# Mutating a minibinder against a nucleoside diphosphate kinase regulator

The target is a nucleoside diphosphate kinase regulator from Hymenobacter.

Target sequence: MKSTPSTSGPIYITKVDYQHLLELVRLERQQTGNRVVEGLERELRRAEMVESYDVLPDVVTMNSRVRLRNAANNSTLEITLVYPRHADIKASKISILAPVATAVLGCRPGDTVVWPMPKGEATYLVEAVLHQPEANGDMVS

Starting binder sequence: SLDEIRDTLQEMLDNIRSVHASPESERIRKEQAKEIEEMLKEIEENGGRHAELLEIAAAFLIMMLQS

Folding the sequences together gives this model.
């Protein structure tokens, strides 16, 4: 993937998620290759780490459910960001390695994200965090 | 679009089926073909209702297979 998902400001990742995501990057690079993890690794490098108890309730964390609004047609999409072994399209659980999930990790409502698709780019507005585990007392990934 | 992604997946599947491979790579190709077939089935069954989500998932599968 040559282009990187992008957002204009800092992103916030809990220390627990950061630790698990670094391990995921290390393992997936070995099994699948550098291209698959490039986007996630770049986001981790620029992230601000926070304690799970300190993360604001509208930050997209691992296992959060978010509503996105497609800039091109104004449709909405809801996804839950998960680790790859829990991916399940029927439940809208999207692997963090997928460009859309990488793009929204650590974002907040009002952020616009762009990620590559096989035929162009997708642009979405992060509209709402519908569920954040940390806001409901779940501090583990 | 989902139609374009479906066509790409079908082309990849056809290519896997037309190649005669060594025993060790045959297992890998068989697993890849199974993943593609399952995605094509999901697209056929749910593409009208969940097109955008399926497009995202299928694009990721294409990325993984081309890496």
């Amino acid at each position: 993937m040559k282009s990187t998902p992008s957002t204009s400001g800092p992103i916030y990742i809990t220390k627990v998620d950061y630790q698990h995501l670094l391990e995921l990057v290390r393992l997936e690079r070995q099994q699948t290759g550098n291209r698959v993890v490039e986007g996630l690794e770049r986001e981790l490098r620029r992230a601000e780490m926070v304690e799970s108890y300190d993360v604001l309730p509208d930050v997209v964390t691992m296992n959060s459910r978010v509503r996105l609004r497609n800039a091109a047609n104004n449709s909405t999409l809801e996804i839950t960001l998960v680790y790859p072994r829990h991916a399940d399209i029927k439940a809208s659980k999207i692997s963090i390695l997928a460009p859309v999930a990488t793009a929204v990790l650590g974002c907040r409502p009002g952020d616009t994200v762009v990620w590559p698709m096989p035929k162009g780019e997708a642009t979405y507005l992060v509209e709402a965090v519908l569920h954040q585990p940390e806001a409901n007392g779940d501090m583990v990934s | 679009s989902l139609d374009e992604i479906r066509d790409t997946l079908q082309e990849m599947l056809d290519n896997i089926r037309s190649v005669h491979a060594s025993p060790e790579s045959e297992r890998i190709r068989k697993e890849q073909a199974k993943e593609i077939e399952e995605m094509l089935k999901e697209i056929e069954e749910n593409g009208g209702r969940h097109a955008e989500l399926l497009e995202i998932a299928a694009a990721f599968l294409i990325m993984m297979l081309q890496s």

All structures here are computed, so every effect on binding is a prediction rather than a measurement.

## Trial 1. Binder position 37

In comparison to the starting design, our first running best, the binder carrying lysine in place of Glu37 shows essentially no change in predicted affinity. Neither side chain makes steady contact with the target from this spot in helix 2, which probably explains why reversing the charge is tolerated. The mutation is not kept.

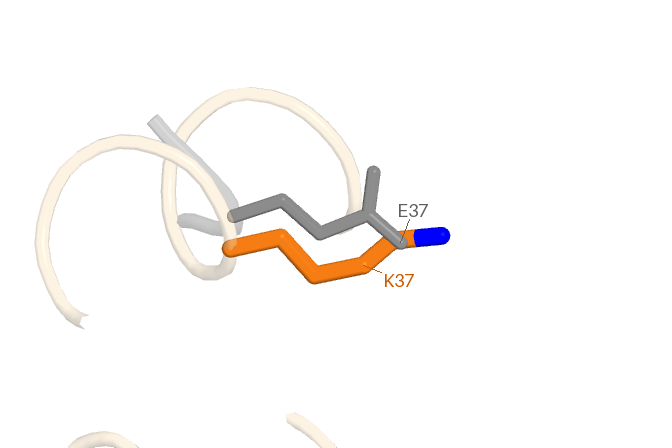
Lysine (orange) in place of Glu37 (gray), with no target residue near enough to appear in the blue used for the target in close-ups. The close-ups each come from a single predicted structure, whose polar contacts are dashed; the text goes by what most predictions agree on, which may be fewer bonds.

## Trial 2. Binder position 17

Putting aspartate in place of Arg17 leaves predicted affinity about the same. In this design, neither residue holds a lasting contact between helix 1 and the target, so there is apparently little to lose. Arginine stays.

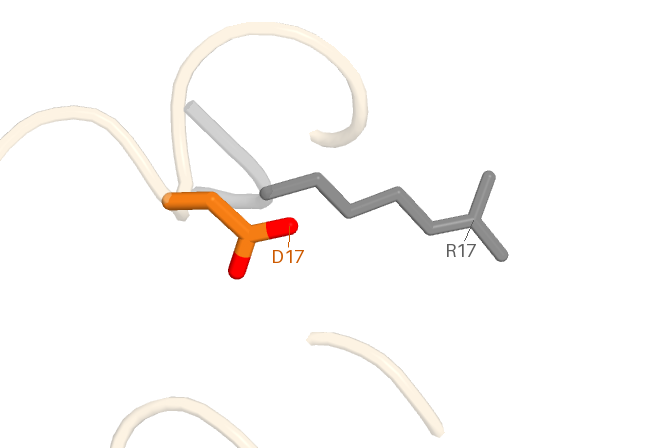
Aspartate in place of Arg17, with the old binder laid onto the new pose and no target residue in range.

## Trial 3. Binder positions 55 and 56

With valine in place of both Glu55 and Ile56, predicted binding is severely compromised. These helix 3 residues originally rest against target Met117 and Val100, respectively, and the variant has no reliable bound arrangement. Valine is shorter than either and a modest helix former, but we cannot apportion the loss. Both mutations are discarded.

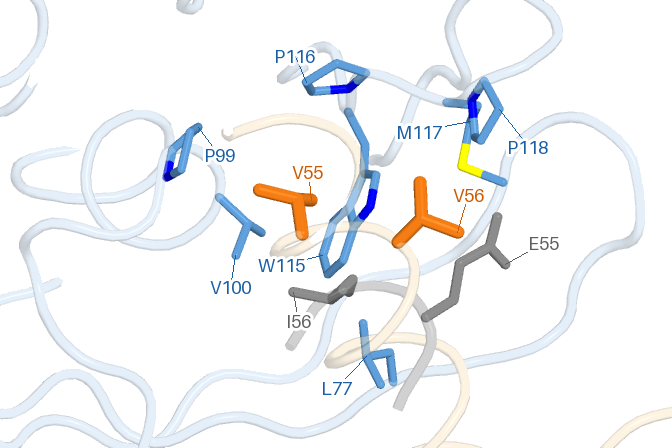
Valines at 55 and 56, with target Leu77, Val100, Trp115 and Met117 among their neighbors.

## Trial 4. Binder position 55

Against the running best, the binder carrying arginine in place of Glu55 shows a loss of predicted affinity. Glutamate lies against target Met117, whereas the arginine variant cannot be placed with confidence. Arginine also has a carbon stem to offer methionine, so its bulk or opposite charge may be the obstacle. Glu55 stays.

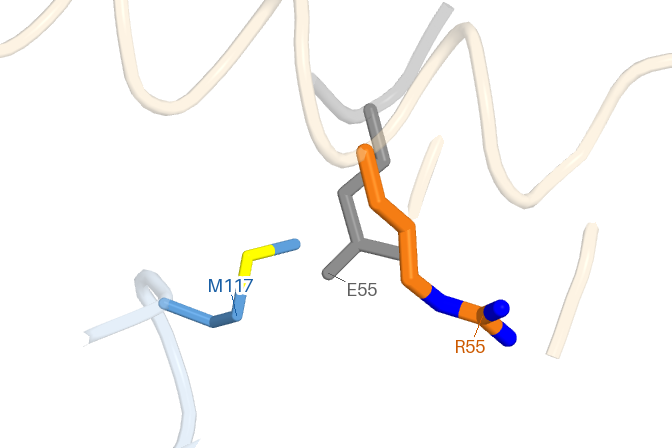
Arginine in place of Glu55, beside target Met117.

## Trial 5. Binder position 42

Putting aspartate in place of Glu42 lowers predicted affinity. The glutamate, in helix 2, only grazes target Lys90, yet shortening it by one carbon leaves the binding mode uncertain. So faint a contact does not explain the loss, though aspartate's weaker preference for helices could contribute. Glu42 stays.

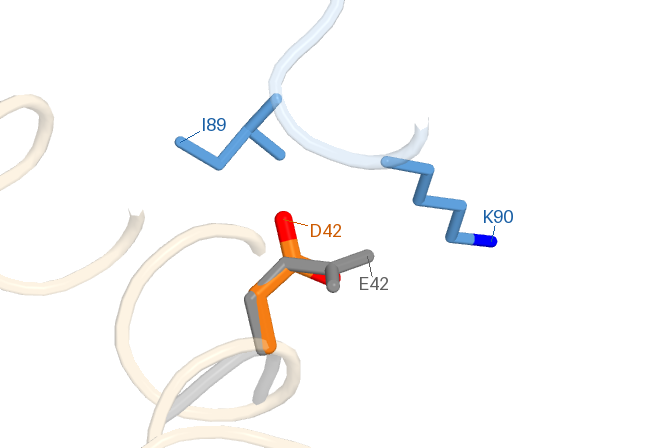
Aspartate in place of Glu42 near target Ile89 and Lys90, with the variant laid onto the earlier pose.

## Trial 6. Binder positions 42 and 57

With tyrosine in place of both Glu42 and Ala57, binding is expected to suffer. Glu42 merely brushes target Lys90, while Ala57 in helix 3 sits against target Ile89. No dependable complex emerges for the variant. A ring may crowd the space that alanine's methyl group fills, although either tyrosine could be responsible. Neither is kept.

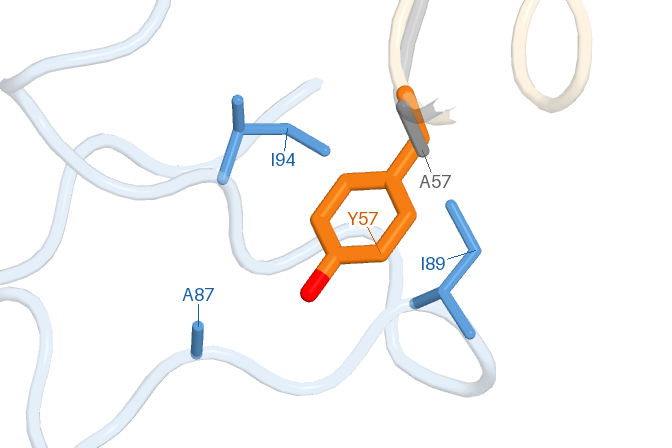
Tyrosine in place of Ala57, near target Ala87, Ile89 and Ile94.

## Trial 7. Binder position 59

Compared with the running best, the binder carrying valine in place of Ala59 shows a large loss of predicted affinity. Alanine nestles against target Met117 and Pro118, and with valine the binder finds no convincing position. Extra hydrophobic surface helps only where there is room, and valine's branches probably hold helix 3 away. Ala59 stays.

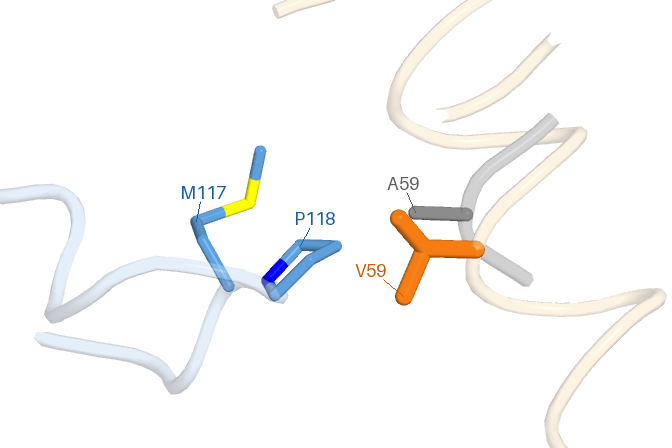
Valine in place of Ala59, beside target Met117 and Pro118.

## Trial 8. Binder positions 55 and 63

Putting tyrosine in place of Glu55 and glutamate in place of Met63 lowers predicted affinity. The original residues meet the target at Met117 and at Met1 and Pro99, respectively; the variant's placement is unreliable. A charge against nonpolar Pro99 is plausibly costly, but the tyrosine may contribute too. Both are discarded.

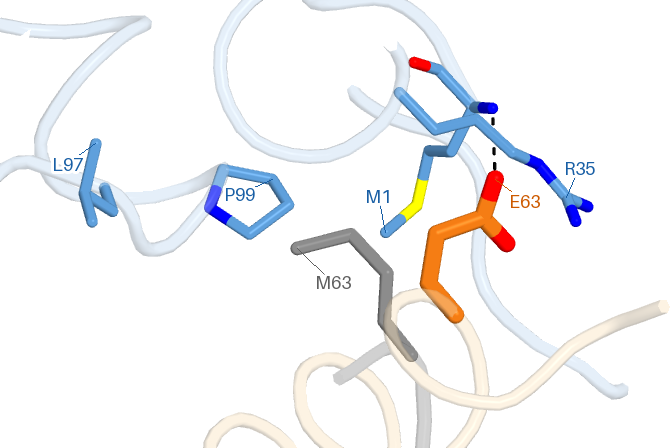
Glutamate in place of Met63, near target Met1, Arg35, Leu97 and Pro99.

## Trial 9. Binder positions 5 and 64

With alanine in place of Ile5 and isoleucine in place of Met64, predicted binding is virtually untouched. Ile5 in helix 1 skims target Met117 and Pro118, and Met64 in helix 3 leans on target Thr32 and Val36. Neither replacement maintains steady contact, which suggests these interactions are dispensable here. The running best stands.

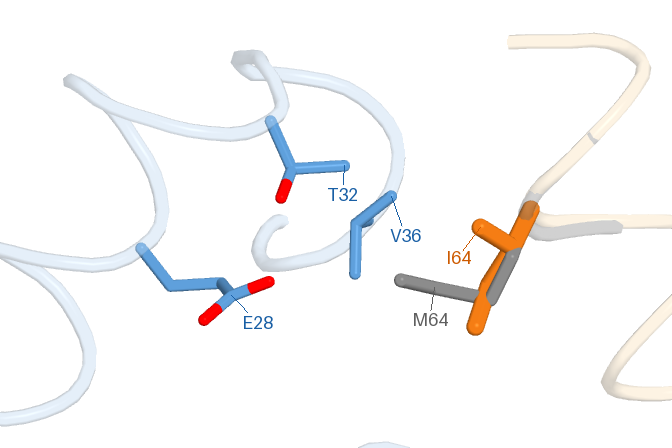
Isoleucine in place of Met64, near target Glu28, Thr32 and Val36.

## Trial 10. Binder position 56

Relative to the running best, the binder carrying glutamate in place of Ile56 shows a steep loss of predicted affinity. Isoleucine meets target Val100 in a hydrophobic neighborhood, and the variant has no trustworthy binding mode. Burying a carboxylate here would likely strip away its water without supplying a partner. Ile56 stays.

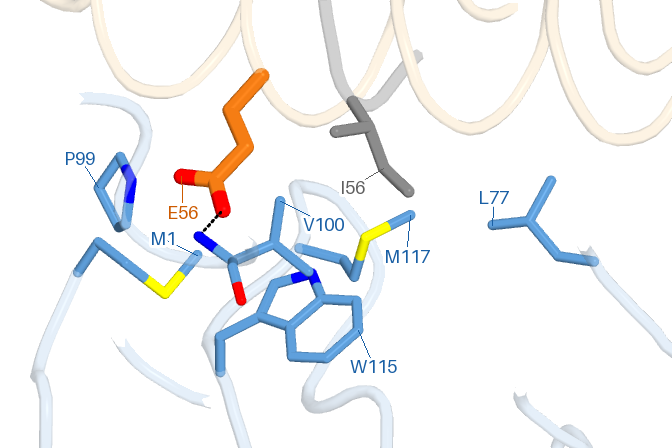
Glutamate in place of Ile56, near target Leu77, Pro99, Val100, Trp115 and Met117.

## Trial 11. Binder position 63

Putting phenylalanine in place of Met63 raises predicted affinity. Methionine touches target Met1 and Pro99; the ring retains Pro99 and reaches Val36 instead of Met1. A broad, rigid side chain seems to bridge these nonpolar residues well, even though binder Met64 loses touch with target Thr32. This variant becomes the running best.

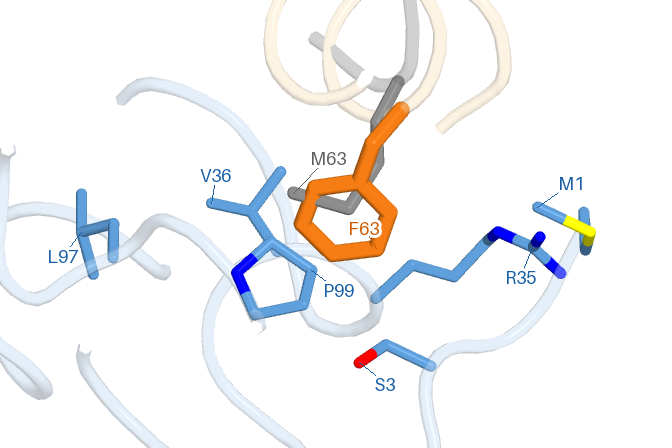
Phenylalanine in place of Met63, with target Met1, Val36 and Pro99 among its neighbors.

## Trial 12. Binder positions 40 and 49

With methionine in place of Leu40 and proline in place of Arg49, predicted binding is greatly improved. Neither original residue has steady target contact. Met40 in helix 2 now grazes target Pro118, and Pro49 brushes target Thr76 and Leu77. Elsewhere, binder Arg6 settles against target Ile89 and Lys90, despite the lysine's like charge, while binder Ile5 leaves target Pro118 and binder Glu55 loosens its hold on target Met117.

Such light contacts at the mutated sites suggest an indirect effect. Proline restricts the backbone and suits the start of a helix, so it may set helix 3 in a favorable position, but this trial cannot divide the credit. Both mutations enter the running best.

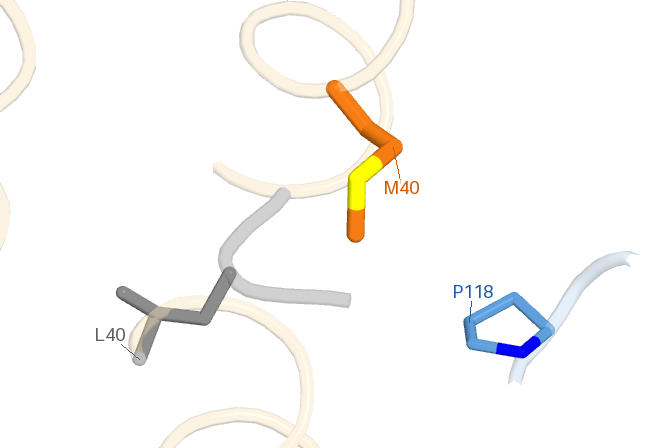
Methionine in place of Leu40 near target Pro118, with the old binder laid onto the new pose.

## Trial 13. Binder positions 17 and 55

Compared with the running best, the binder carrying aspartate in place of Arg17 and tyrosine in place of Glu55 shows a large loss of predicted affinity. Arg17 now forms a salt bridge with target Glu28 and hydrogen-bonds to target Gln31. Aspartate gives these up and brings negative charge close to Glu28. Tyr55 lies more fully against target Met117 than glutamate does, while binder Glu44 loses target Lys119.

Repulsion is a likely cause, though the tyrosine is not cleared. The mutation tolerated in trial 2 meets different surroundings here. Neither change is kept.

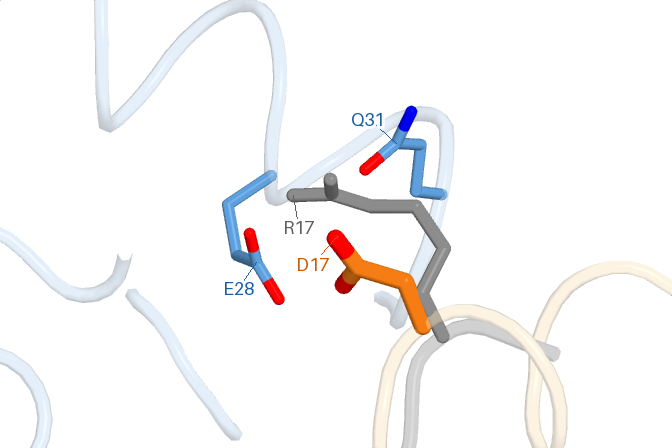
Aspartate in place of Arg17, beside target Glu28 and Gln31.

## Trial 14. Binder positions 63 and 67

Putting methionine in place of both Phe63 and Ser67 sharply lowers predicted affinity. Met63 keeps target Pro99 but misses Val36, and Met67 loses the terminal serine's light contact with target Thr32, Arg35 and Val36. Binder Glu52 gains target Leu77, while binder Arg6 leaves target Ile89 and Lys90, suggesting that the whole binder shifts. This trial alone cannot separate the mutations, and both are discarded.

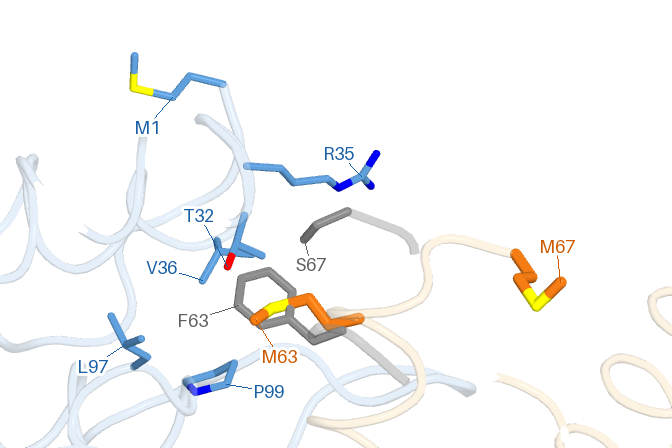
Methionines at 63 and 67, near target Thr32, Arg35, Val36 and Pro99.

## Trial 15. Binder position 49

With glutamine in place of Pro49, predicted binding is badly compromised. The faint contact with target Thr76 and Leu77 disappears, as does binder Arg6's contact with target Ile89 and Lys90. Binder Ile5 gains target Pro118, and Ile56 gains target Leu77 and Val100, evidently without compensating. This partial return to the earlier arrangement supports a positioning role for proline, which stays.

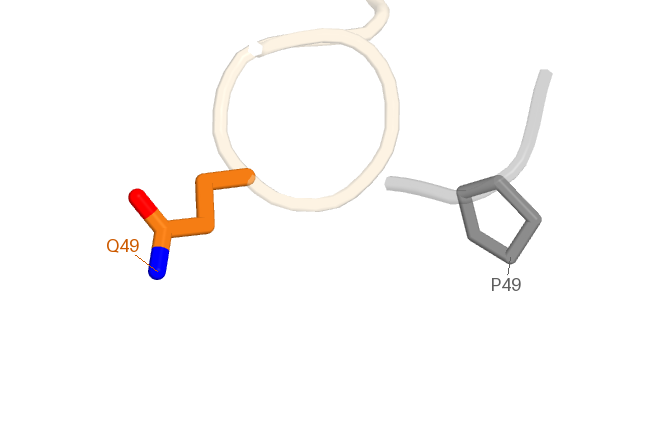
Glutamine in place of Pro49, with the old binder laid onto the new pose and no target residue in range.

## Trial 16. Binder positions 6 and 60

Against the running best, the binder carrying glutamate in place of Arg6 and glutamine in place of Phe60 shows a loss of predicted affinity. Glu6 keeps contact with target Ile89 and Lys90, replacing repulsion with a salt bridge to the lysine. However, Phe60 covers target Ser95, Leu97 and Ala98, whereas glutamine reaches only Ala98. Binder Gln10 and Leu13 also lose target Ala87. Lost aromatic packing may outweigh the charge pair, but neither mutation is tested alone. Both are discarded.

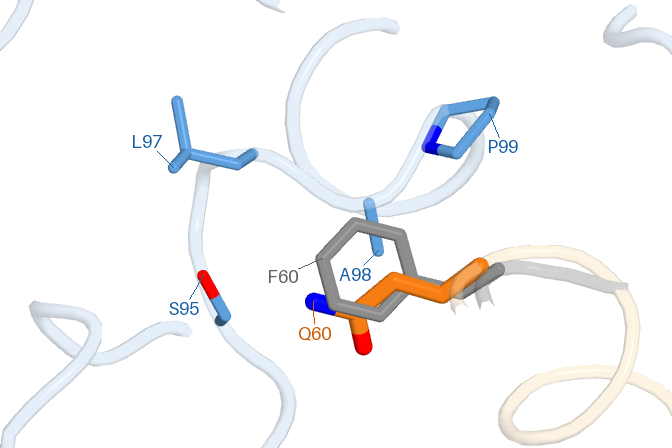
Glutamine in place of Phe60, near target Ser95, Leu97, Ala98 and Pro99.

## Trial 17. Binder position 49

Putting isoleucine in place of Pro49 greatly lowers predicted affinity. Isoleucine does not retain the light touch on target Thr76 and Leu77, and binder Arg6 again leaves target Ile89 and Lys90. Binder Glu4 and Ser67 pick up target Lys119 and Arg35, respectively. Since polar and hydrophobic replacements fare alike, proline's backbone constraint is the likelier asset. Pro49 stays.

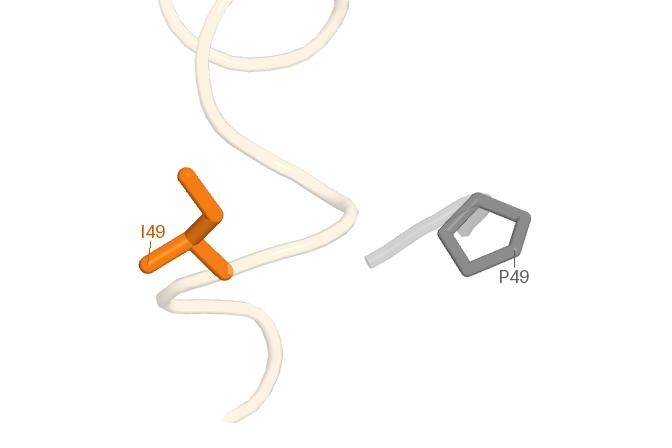
Isoleucine in place of Pro49, with the old binder laid onto the new pose and no target residue close enough to draw.

## Trial 18. Binder positions 52 and 63

With alanine in place of Glu52 and valine in place of Phe63, binding is expected to be severely compromised. Glu52 in helix 3 hydrogen-bonds to target Asn70, Ser75 and Tyr124, which alanine's side chain cannot do. Valine has less reach than the ring spanning target Val36 and Pro99. The variant cannot be reliably positioned, and either change could be the cause. Neither is kept.

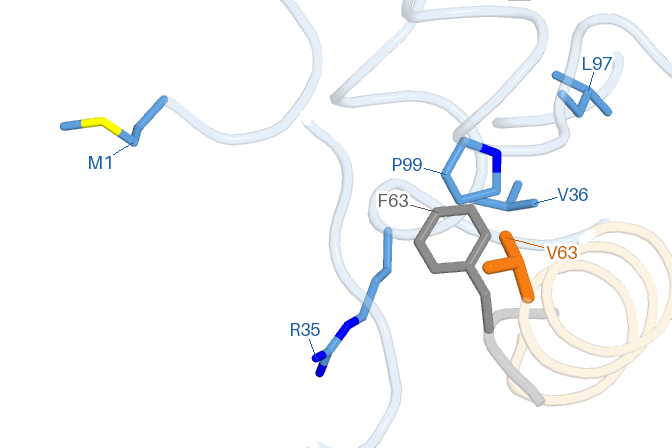
Valine in place of Phe63, near target Arg35, Val36, Leu97 and Pro99.

## Trial 19. Binder position 63

Compared with the running best, the binder carrying methionine in place of Phe63 shows little change in predicted affinity. Methionine now reaches both target Val36 and Pro99, as the ring does, and binder Met64 regains target Thr32. The advantage of phenylalanine in trial 11 thus appears to depend on context. The result also points to Met67, alone or in combination, as the trouble in trial 14. Phe63 stays.

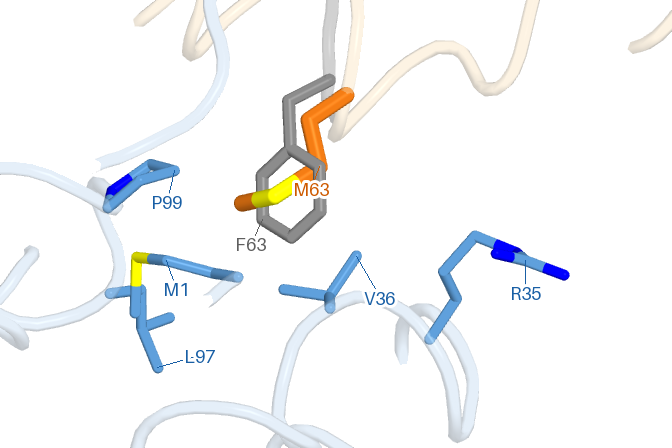
Methionine in place of Phe63, near target Arg35, Val36, Leu97 and Pro99.

## What the target wants from a binder

The best design overall comes from trial 12. It carries Met40, Pro49 and Phe63, and is predicted to bind far better than the starting design, with a confidently modelled interface.

Final binder sequence: SLDEIRDTLQEMLDNIRSVHASPESERIRKEQAKEIEEMMKEIEENGGPHAELLEIAAAFLIFMLQS

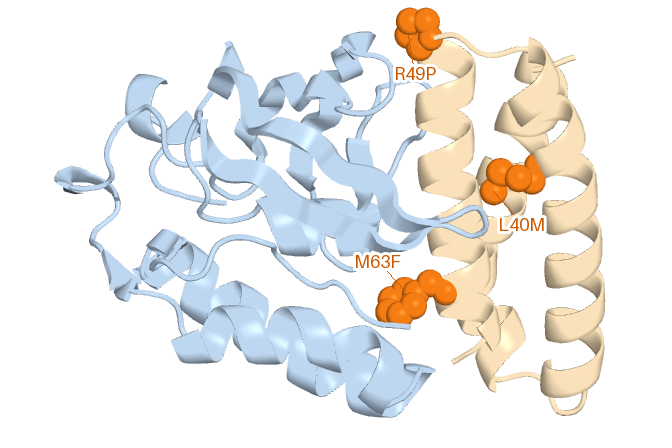
The final complex, with the target pale blue, the binder pale orange and side chains that differ from the start as orange spheres.

The predictions favor a largely hydrophobic face on helix 3. Binder Leu53, never mutated here, sits among target Leu77, Ile89, Ser92 and Ile94; Ile56 now meets target Trp115; and Phe60 covers target Ser95, Leu97 and Ala98. Position 63 suits a large nonpolar residue, phenylalanine or methionine, spanning target Val36 and Pro99. Small alanine is favored at 59, against target Met117 and Pro118, and probably at 57, against target Ile89. Proline is strongly preferred at 49, apparently for its backbone shape.

Around this face, the models favor complementary polar groups, though their individual contributions are not isolated: binder Glu52 for target Asn70, Ser75 and Tyr124, binder Arg17 for target Glu28 and Gln31, and binder Gln10 for the backbone of target Ala87 and Ile89.

The predictions argue against negative charge at 56, extra bulk at 59, replacing Pro49, arginine at 55 and aspartate at 42. With less certainty, they also disfavor an acid facing target Glu28, a smaller or charged residue at 60 or 63, and methionine at 67.